The binder, an antibody Fv, covered a largely helical surface of profilin from Carpediemonas membranifera, formed by the N- and C-terminal helices and neighbouring loops. All structures and binding changes described here were computed from modelled interfaces, not measured. Residues are numbered sequentially along each chain, and those not labelled heavy or light belong to profilin.

Target sequence: MSWQEYVDVQLLSTGTLRHAAILGHAGDVWATSNGFNIDQAEIAKIIKGHDDFSILQTGGLTLNGMKYTFIRGDDKTLYMKKLTNGVFLRKTQQAIIVGVHDDQQVPEPAALTVAKLGDYLESVGY

Starting design: VH: QVQLVQSGAEVKKPGSSVKVSCKASGGTISLLTISWVRQAPGQGLEWMGWIFPVIGSTNYAQKFQGRVIITADESSNTAYMELNSLKSEDTAVYYCAKLHEDFPDSPREDIIAYFDIWGQGTMVTVSS VL: DIVLTQTPLSLPVSLGDQASISCRSSQSLVYSDGKSYVHWYLQKPGQSPKLLIYKTSERFSGVPDRFSGSGSGTDFTLKISRVEAEDLGVYFCSQVFSLKSVTFGAGTKLELK

Structure prediction before any mutation:
């Protein structure tokens, strides 16, 4: 099975996310849900933002044409928001899991989906 | 070593429901993809669906869509398969099985999956 | 769905015989690494299926070296070099090429003449 099938069948079937993606630390897209496009400049900003929150706190983050404002983060997970839309960004050993929710999803289940998958990927070396 | 232990045999009437349990030991159910496979008497193996309890995702074979519900309870370390609107054709042994994911060294390559651990099976007899 | 066709459905043998079981897929099972993957299970009388061969040719832990698997594309084979009494039962091939579809062959019953 492919990483794209992992996103489309496993992540999106939870109903907790509007969009999902899995990115590599080299700035590569392993998989992204239909209609969710992330360019390399955006990926580079995500990677830098995990290391230095001030980049996201001052400049926000544009993903798929929507600008998000930094809300909170720790060493693994960032949360950014635009009105009722939000994005969770979970860094693992080899990947970054991106989970987007809108007004049809509750933020807490979206956070859990992203965090739990991140923990699973860490457990298998990813 | 992970082991899967299933609930005991059941006799059901047509139109009723059955819920079979699959308890994991030697591992945590939330880290296992649990699949359900049935075998009618004298017949082959038929995949019903799976659950990935880490994120609560499920997938059902088209034949069982709308009749099967697969769940997991992390606190009891147990997965469940519920089959509704039973017919005599649903008489079978029901197995739970762990779907092993073999992750590649190159992250862009496909993940290989197969069933490495099986439960002992649960006989469900549907008769009037 | 991907259909797996096993032949023969019944394989009578004497102990010590060589046995060969075929599994043919309705679709090519070539993965992104250029290789093809099916898995083999043995169900002994009164028991659940047990993993025998995974990833076409890899023996599972504790499986004797008299078992071997091979194949690519659509054609796969399980061989037993010298059948022993403990090898009797039903052999199933299986594929998980897609998360939406898991299928098994109909089985091959290895039984004494």
């Amino acid at each position: 099975m492919s990483w794209q099938e992992y996103v489309d069948v496993q992540l999106l079937s939870t109903g907790t996310l509007r969009h999902a993606a899995i990115l590599g630390h080299a700035g590569d897209v392993w998989a992204t849900s239909n209609g969710f496009n992330i360019d390399q400049a955006e990926i580079a900003k995500i990677i830098k933002g995990h290391d230095d929150f001030s980049i996201l706190q001052t400049g926000g983050l544009t993903l798929n044409g929507m600008k998000y404002t930094f809300i909170r983060g720790d060493d693994k997970t960032l949360y950014m928001k635009k009105l009722t839309n939000g994005v969770f960004l979970r860094k693992t050993q080899q990947a970054i899991i991106v989970g987007v929710h809108d007004d049809q999803q509750v933020p807490e289940p979206a956070a859990l989906t992203v965090a739990k998958l991140g923990d699973y990927l860490e457990s298998v070396g990813y | 070593q992970v082991q899967l232990v299933q609930s005991g045999a059941e006799v059901k009437k047509p139109g009723s429901s059955v819920k079979v349990s699959c308890k994991a030991s030697g591992g945590t159910i939330s880290l296992l993809t649990i699949s359900w496979v049935r075998q009618a008497p004298g017949q082959g193996l038929e995949w019903m669906g799976w659950i990935f309890p880490v994120i609560g995702s499920t997938n059902y074979a088209q034949k069982f869509q709308g009749r099967v519900i697969i769940t997991a309870d992390e606190s009891s370390n147990t997965a469940y398969m519920e089959l509704n609107s039973l017919k005599s054709e649903d008489t079978a042994v029901y197995y739970c099985a762990k779907l092993h994911e073999d992750f590649p060294d190159s992250p862009r390559e496909d993940i290989i999956a197969y069933f490495d651990i099986w439960g002992q099976g649960t006989m469900v007899t549907v008769s009037s | 769905d991907i259909v797996l066709t096993q032949t023969p459905l019944s394989l009578p043998v004497s102990l010590g015989d060589q046995a060969s079981i075929s599994c043919r897929s309705s679709q090519s099972l070539v993965y992104s690494d250029g290789k093809s993957y099916v898995h083999w299970y043995l169900q002994k009388p009164g028991q659940s299926p047990k993993l025998l061969i995974y990833k076409t040719s890899e023996r599972f832990s504790g499986v004797p070296d008299r078992f071997s698997g091979s194949g690519s594309g659509t054609d796969f084979t399980l061989k037993i070099s010298r059948v022993e009494a403990e090898d009797l039962g039903v052999y199933f091939c299986s594929q998980v090429f897609s998360l939406k579809s898991v299928t098994f062959g109909a089985g091959t019953k290895l039984e004494l003449k």

Initially, heavy CDR-H2 lay across both helices, around Gln10 and Tyr120. Heavy CDR-H3 reached Met1, Trp3 and the C-terminal Tyr126, while light CDR-L3 met Glu5 and Val9.

## Heavy F52P + light L99I

This mutant was predicted to bind more tightly than the starting design. Heavy Pro52 in CDR-H2 kept the phenylalanine's contact with Gln10 but lost Tyr120, which heavy Pro53 picked up. Heavy Leu31 gained Asp119 and Ser123. Light Ile99 retained the leucine's packing against Met1, Glu5 and Val9 and added a backbone hydrogen bond to Glu5. Neither change could be credited separately, and both were carried forward as the running best.

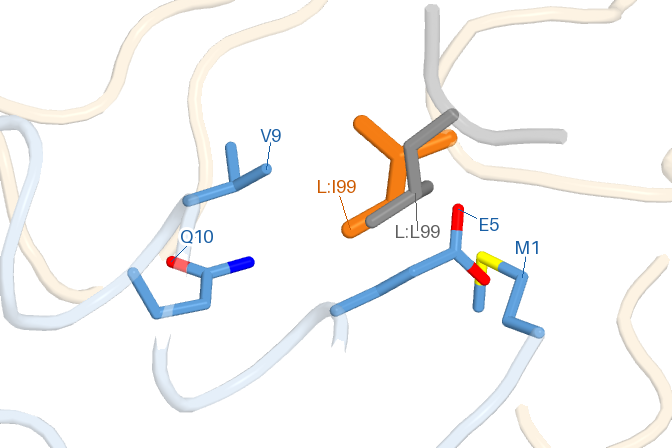
Light L99I beside profilin Met1, Glu5, Val9 and Gln10, with the old side chain gray, the new one orange and target residues blue. In every panel, a dashed line is a polar contact in that particular model; a bond that most other predictions lack is treated as absent in the text.

## Heavy D110I + I111L

These CDR-H3 changes were predicted to impair binding severely. Heavy Asp110 had only grazed Met1 and Ser2, whereas heavy Ile111 had packed against Met1, Trp3 and Tyr6 and formed a backbone-to-backbone hydrogen bond with Met1. The mutant could not be placed reliably, so the cause remained unresolved.

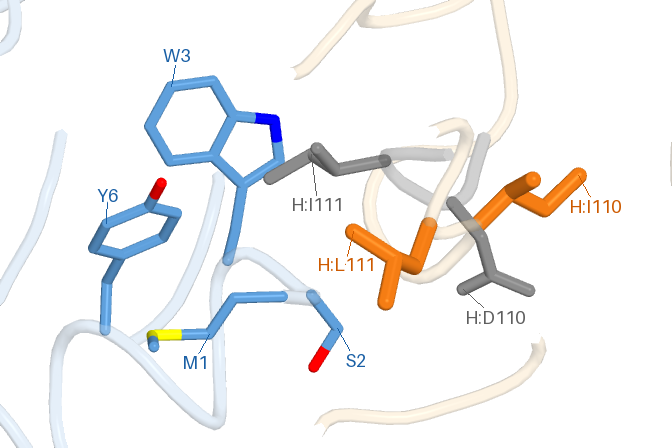
Heavy D110I + I111L with profilin Met1, Ser2, Trp3 and Tyr6.

## Heavy L31I

The mutant was a poorer predicted binder than the running best. Heavy Leu31 in CDR-H1 had rested against Asp119 and Ser123, but isoleucine only brushed Tyr120. Branching closer to the backbone probably suited this edge of the site less well.

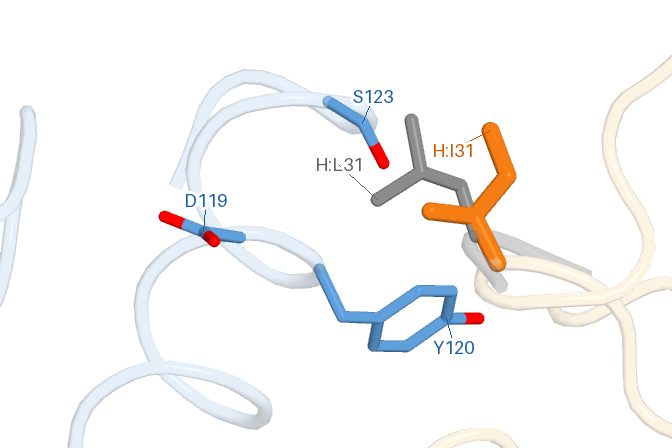
Heavy L31I near profilin Asp119, Tyr120 and Ser123.

## Heavy E101S + I111F

A large predicted loss followed. Heavy Glu101 in CDR-H3 had hydrogen-bonded to Tyr6 and Tyr120 and packed against Met1 and Tyr120; the shorter serine made no lasting contact. Heavy Phe111 preserved the interactions with Met1 but exchanged Trp3 and Tyr6 for Ser2. Both changes thus withdrew contacts from profilin's aromatic residues.

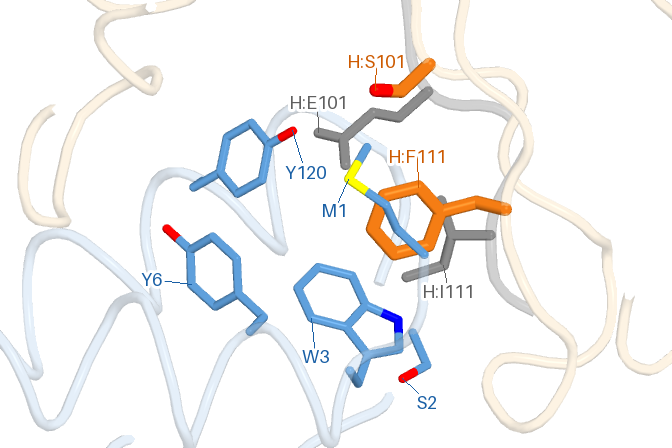
Heavy E101S + I111F with profilin Met1, Ser2, Trp3, Tyr6 and Tyr120.

## Heavy F103Y + P104F

The pair was predicted to weaken binding greatly. Heavy Phe103 in CDR-H3 had nestled among Trp3, Tyr6, Tyr120, Leu121, Val124 and Tyr126, and the backbone of heavy Pro104 had hydrogen-bonded to Tyr126. No trustworthy binding geometry emerged for the mutant. The added hydroxyl may have fitted this hydrophobic pocket poorly, or removing proline may have loosened the loop.

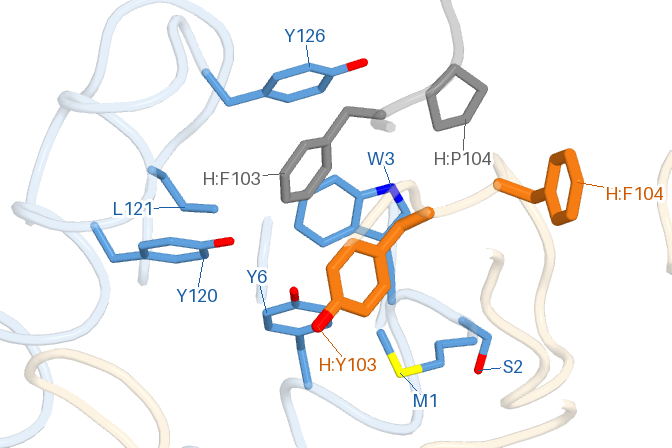
Heavy F103Y + P104F laid onto the earlier design's pose, near profilin Trp3, Tyr6, Tyr120, Leu121 and Tyr126.

## Heavy E101L

This single change was predicted to impair binding sharply. Heavy Leu101 packed against Met1, Tyr6 and Tyr120 but could not reproduce glutamate's hydrogen bonds to the two tyrosines. Light Phe97 also lost a backbone hydrogen bond with Met1. Hydrophobic contact apparently could not replace a carboxylate that paired with both hydroxyls.

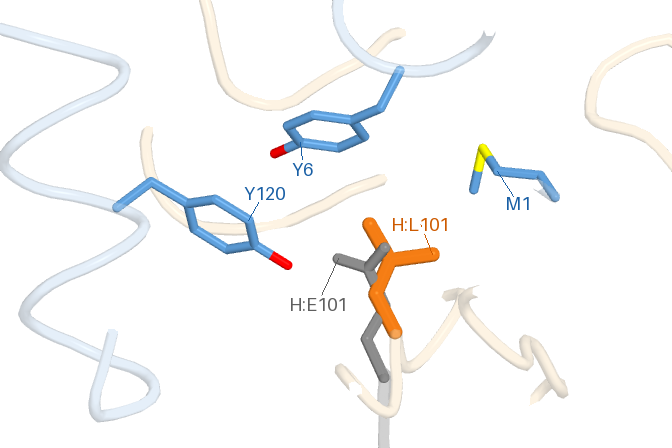
Heavy E101L beside profilin Met1, Tyr6 and Tyr120.

## Heavy S57Y + I111F

The mutant was predicted to bind more weakly. Heavy Ser57 in CDR-H2 had touched and hydrogen-bonded to Gln10, whereas tyrosine lay against Val9 and Ser13. Heavy Phe111 this time kept all the isoleucine's contacts and added Ser2. Elsewhere, packing against Met1, Lys116 and Leu121 diminished, suggesting that the added bulk unsettled neighbouring residues.

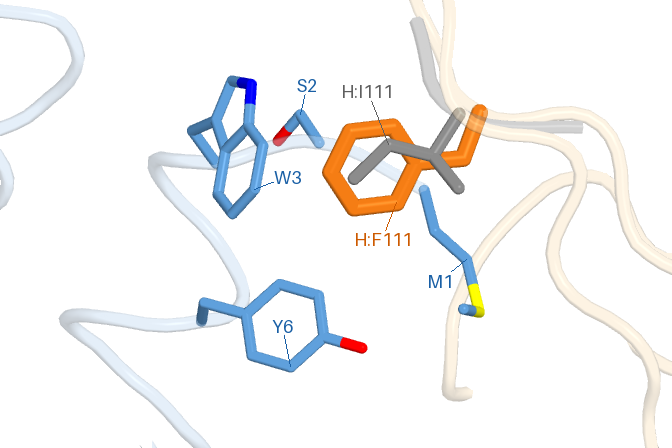
Heavy I111F with profilin Met1, Ser2, Trp3 and Tyr6.

## Heavy S57T + F103L

This was a much poorer predicted binder. Heavy Thr57 packed against Val9, Gln10 and Ser13 without serine's hydrogen bond. Heavy Leu103 retained Val124 and Tyr126, adding a backbone hydrogen bond to the latter, but no longer reached Trp3, Tyr6, Tyr120 or Leu121. An underfilled aromatic pocket was a plausible cause, although that change was not isolated.

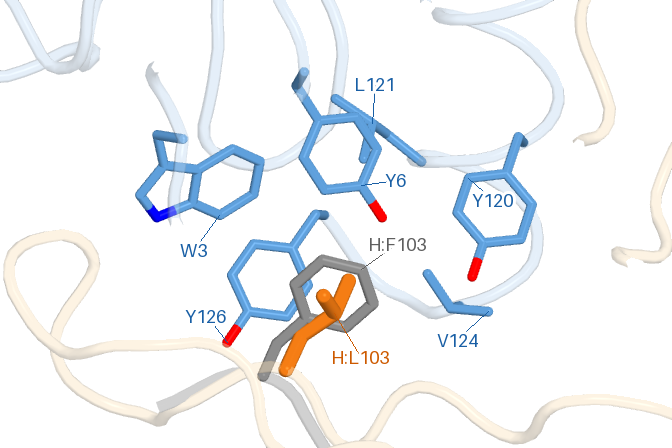
Heavy F103L among profilin Trp3, Tyr6, Tyr120, Leu121, Val124 and Tyr126.

## Heavy L31F + I111K

Predicted binding was essentially unchanged, and the running best stood. Heavy Phe31 added Tyr120 to the leucine's contacts. Heavy Lys111 still packed against Trp3 and Tyr6, presumably through its aliphatic stem, and kept the backbone bond to Met1, while trading packing there for another hydrogen bond. Both changes may have been tolerated, or their effects may have cancelled.

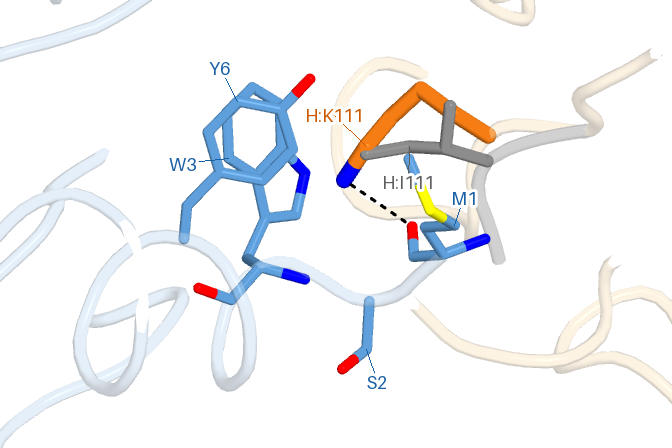
Heavy I111K beside profilin Met1, Ser2, Trp3 and Tyr6.

## Heavy S57A

The change was predicted to improve binding and entered the running best. Heavy Ala57 still touched Gln10 but gave up serine's hydrogen bond, so the contacts alone did not explain the gain. A small nonpolar group may sit more easily against this helix, consistent with the predicted losses of the mutants carrying threonine or tyrosine.

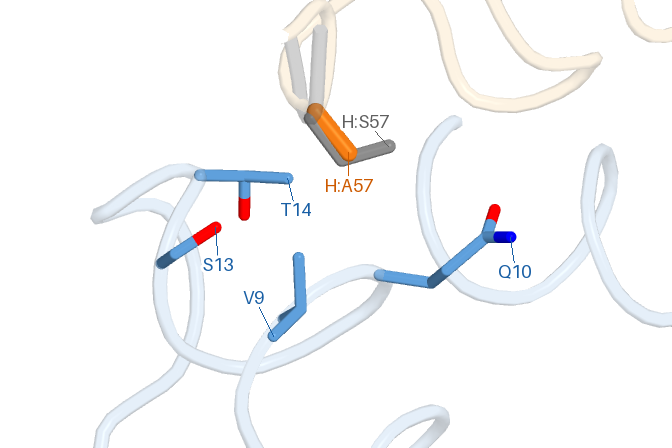
Heavy S57A near profilin Val9, Gln10, Ser13 and Thr14.

## Heavy P53G + F103N

The mutant was predicted to bind far more weakly than the updated running best. Heavy Pro53 had packed against Tyr120, and heavy Phe103 had occupied the hydrophobic pocket. The new complex was too uncertain for contacts to be assigned. Glycine may have made CDR-H2 too flexible, and the small, polar asparagine was an unlikely substitute for an aromatic ring.

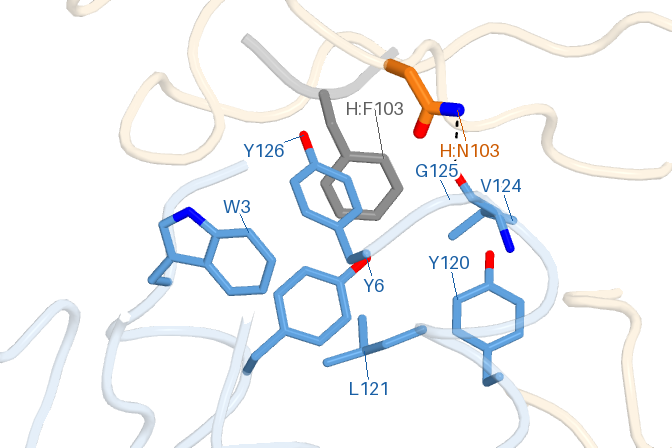
Heavy F103N with profilin Trp3, Tyr6, Tyr120, Leu121, Val124, Gly125 and Tyr126.

## Heavy P52F + P53A

These changes were predicted to strengthen binding, and both joined the running best. Heavy Pro52 had touched only Gln10, but the restored phenylalanine spanned both helices through Tyr6, Gln10, Leu117 and Tyr120. Heavy Ala53 lost the proline's contact with Tyr120, and heavy Leu31 left Asp119 and Ser123. Meanwhile, heavy Val54 gained Tyr120 and heavy Ile55 gained Leu11 and Thr14. Alanine may have let the loop seat the ring better than in the starting design, although the changes were not separated.

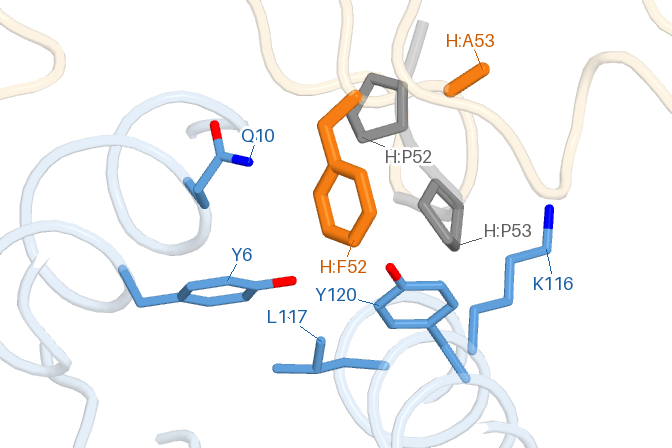
Heavy P52F + P53A with profilin Tyr6, Gln10, Lys116, Leu117 and Tyr120.

## Heavy I55F + E101D

The result was a large predicted loss. Heavy Phe55 in CDR-H2 kept isoleucine's contacts with Leu11, Thr14, Thr113, Lys116 and Leu117 and added Gln10, but heavy Phe52, Ala57 and Asn59 each lost a contact. Heavy Asp101 kept both tyrosine hydrogen bonds but lost packing against Met1 and Tyr6. Crowding between the helices or the shorter acid could have been responsible.

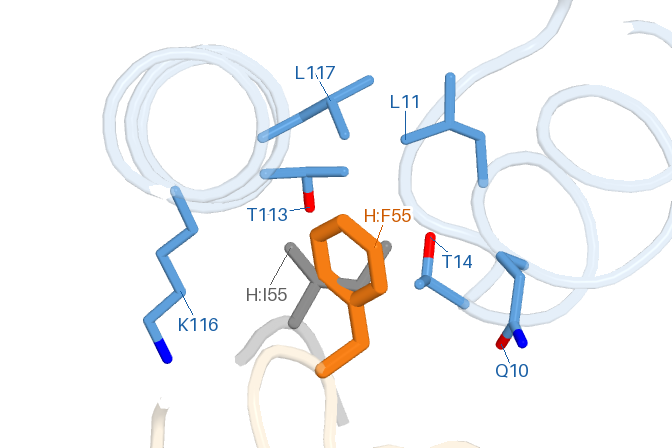
Heavy I55F among profilin Gln10, Leu11, Thr14, Thr113, Lys116 and Leu117.

## Heavy W50F + light F97W

This pair was predicted to weaken binding. Heavy Trp50 in CDR-H2 had hydrogen-bonded to Gln10, whereas phenylalanine, lacking the indole NH, scarcely met it. Light Trp97 in CDR-L3, like the phenylalanine before it, only skimmed Met1 and Glu5. The missing bond may have contributed, as may lost packing elsewhere against Val9, Tyr6 and Leu121.

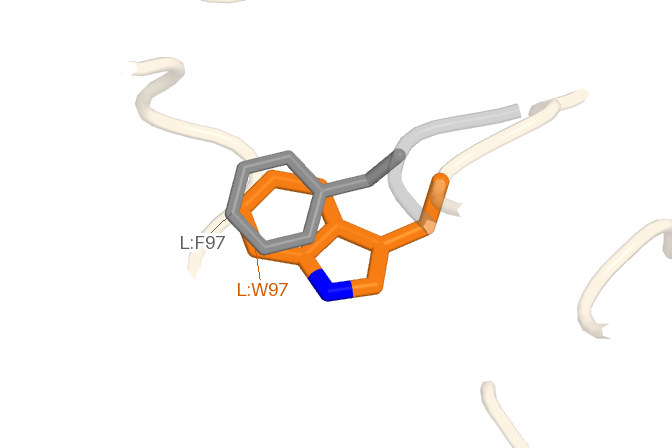
Light F97W, with no profilin residue close enough to be drawn.

## The best design and the target's preferences

The best design overall carried heavy P53A + S57A and light L99I, with heavy Phe52 restored. It had a confidently modelled interface and was a far better predicted binder than the starting design.

Final design: VH: QVQLVQSGAEVKKPGSSVKVSCKASGGTISLLTISWVRQAPGQGLEWMGWIFAVIGATNYAQKFQGRVIITADESSNTAYMELNSLKSEDTAVYYCAKLHEDFPDSPREDIIAYFDIWGQGTMVTVSS VL: DIVLTQTPLSLPVSLGDQASISCRSSQSLVYSDGKSYVHWYLQKPGQSPKLLIYKTSERFSGVPDRFSGSGSGTDFTLKISRVEAEDLGVYFCSQVFSIKSVTFGAGTKLELK

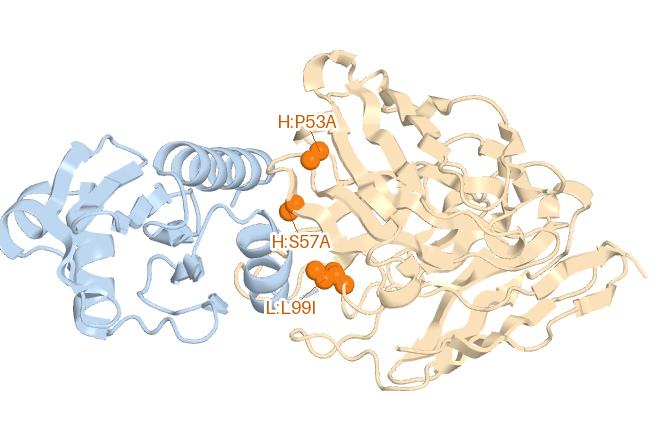
The whole final complex, with profilin pale blue, the binder pale orange and side chains that differ from the start as orange spheres.

The predictions favored keeping the CDR-H3 core: phenylalanine at heavy 103 in the hydrophobic pocket, and glutamate at heavy 101 bridging Tyr6 and Tyr120. Every mutant altering either was predicted to bind far more weakly, although only E101L was examined alone. Heavy 111 suited a side chain able to pack against Trp3 and Tyr6 while its backbone bonded to Met1. The salt bridge from heavy Arg108 to Asp28 persisted but was never probed.

Along the helices, the predictions favored phenylalanine at heavy 52 beside alanine at 53, a compact aliphatic residue at heavy 55, and alanine at heavy 57. Tryptophan at heavy 50 supplied a hydrogen-bond donor for Gln10, and isoleucine at light 99 covered Met1, Glu5 and Val9. They argued against a nonpolar or shortened residue at heavy 101, isoleucine at heavy 31 and, on the evidence of paired changes, a smaller or more polar residue at heavy 103 or extra bulk at heavy 55 and 57.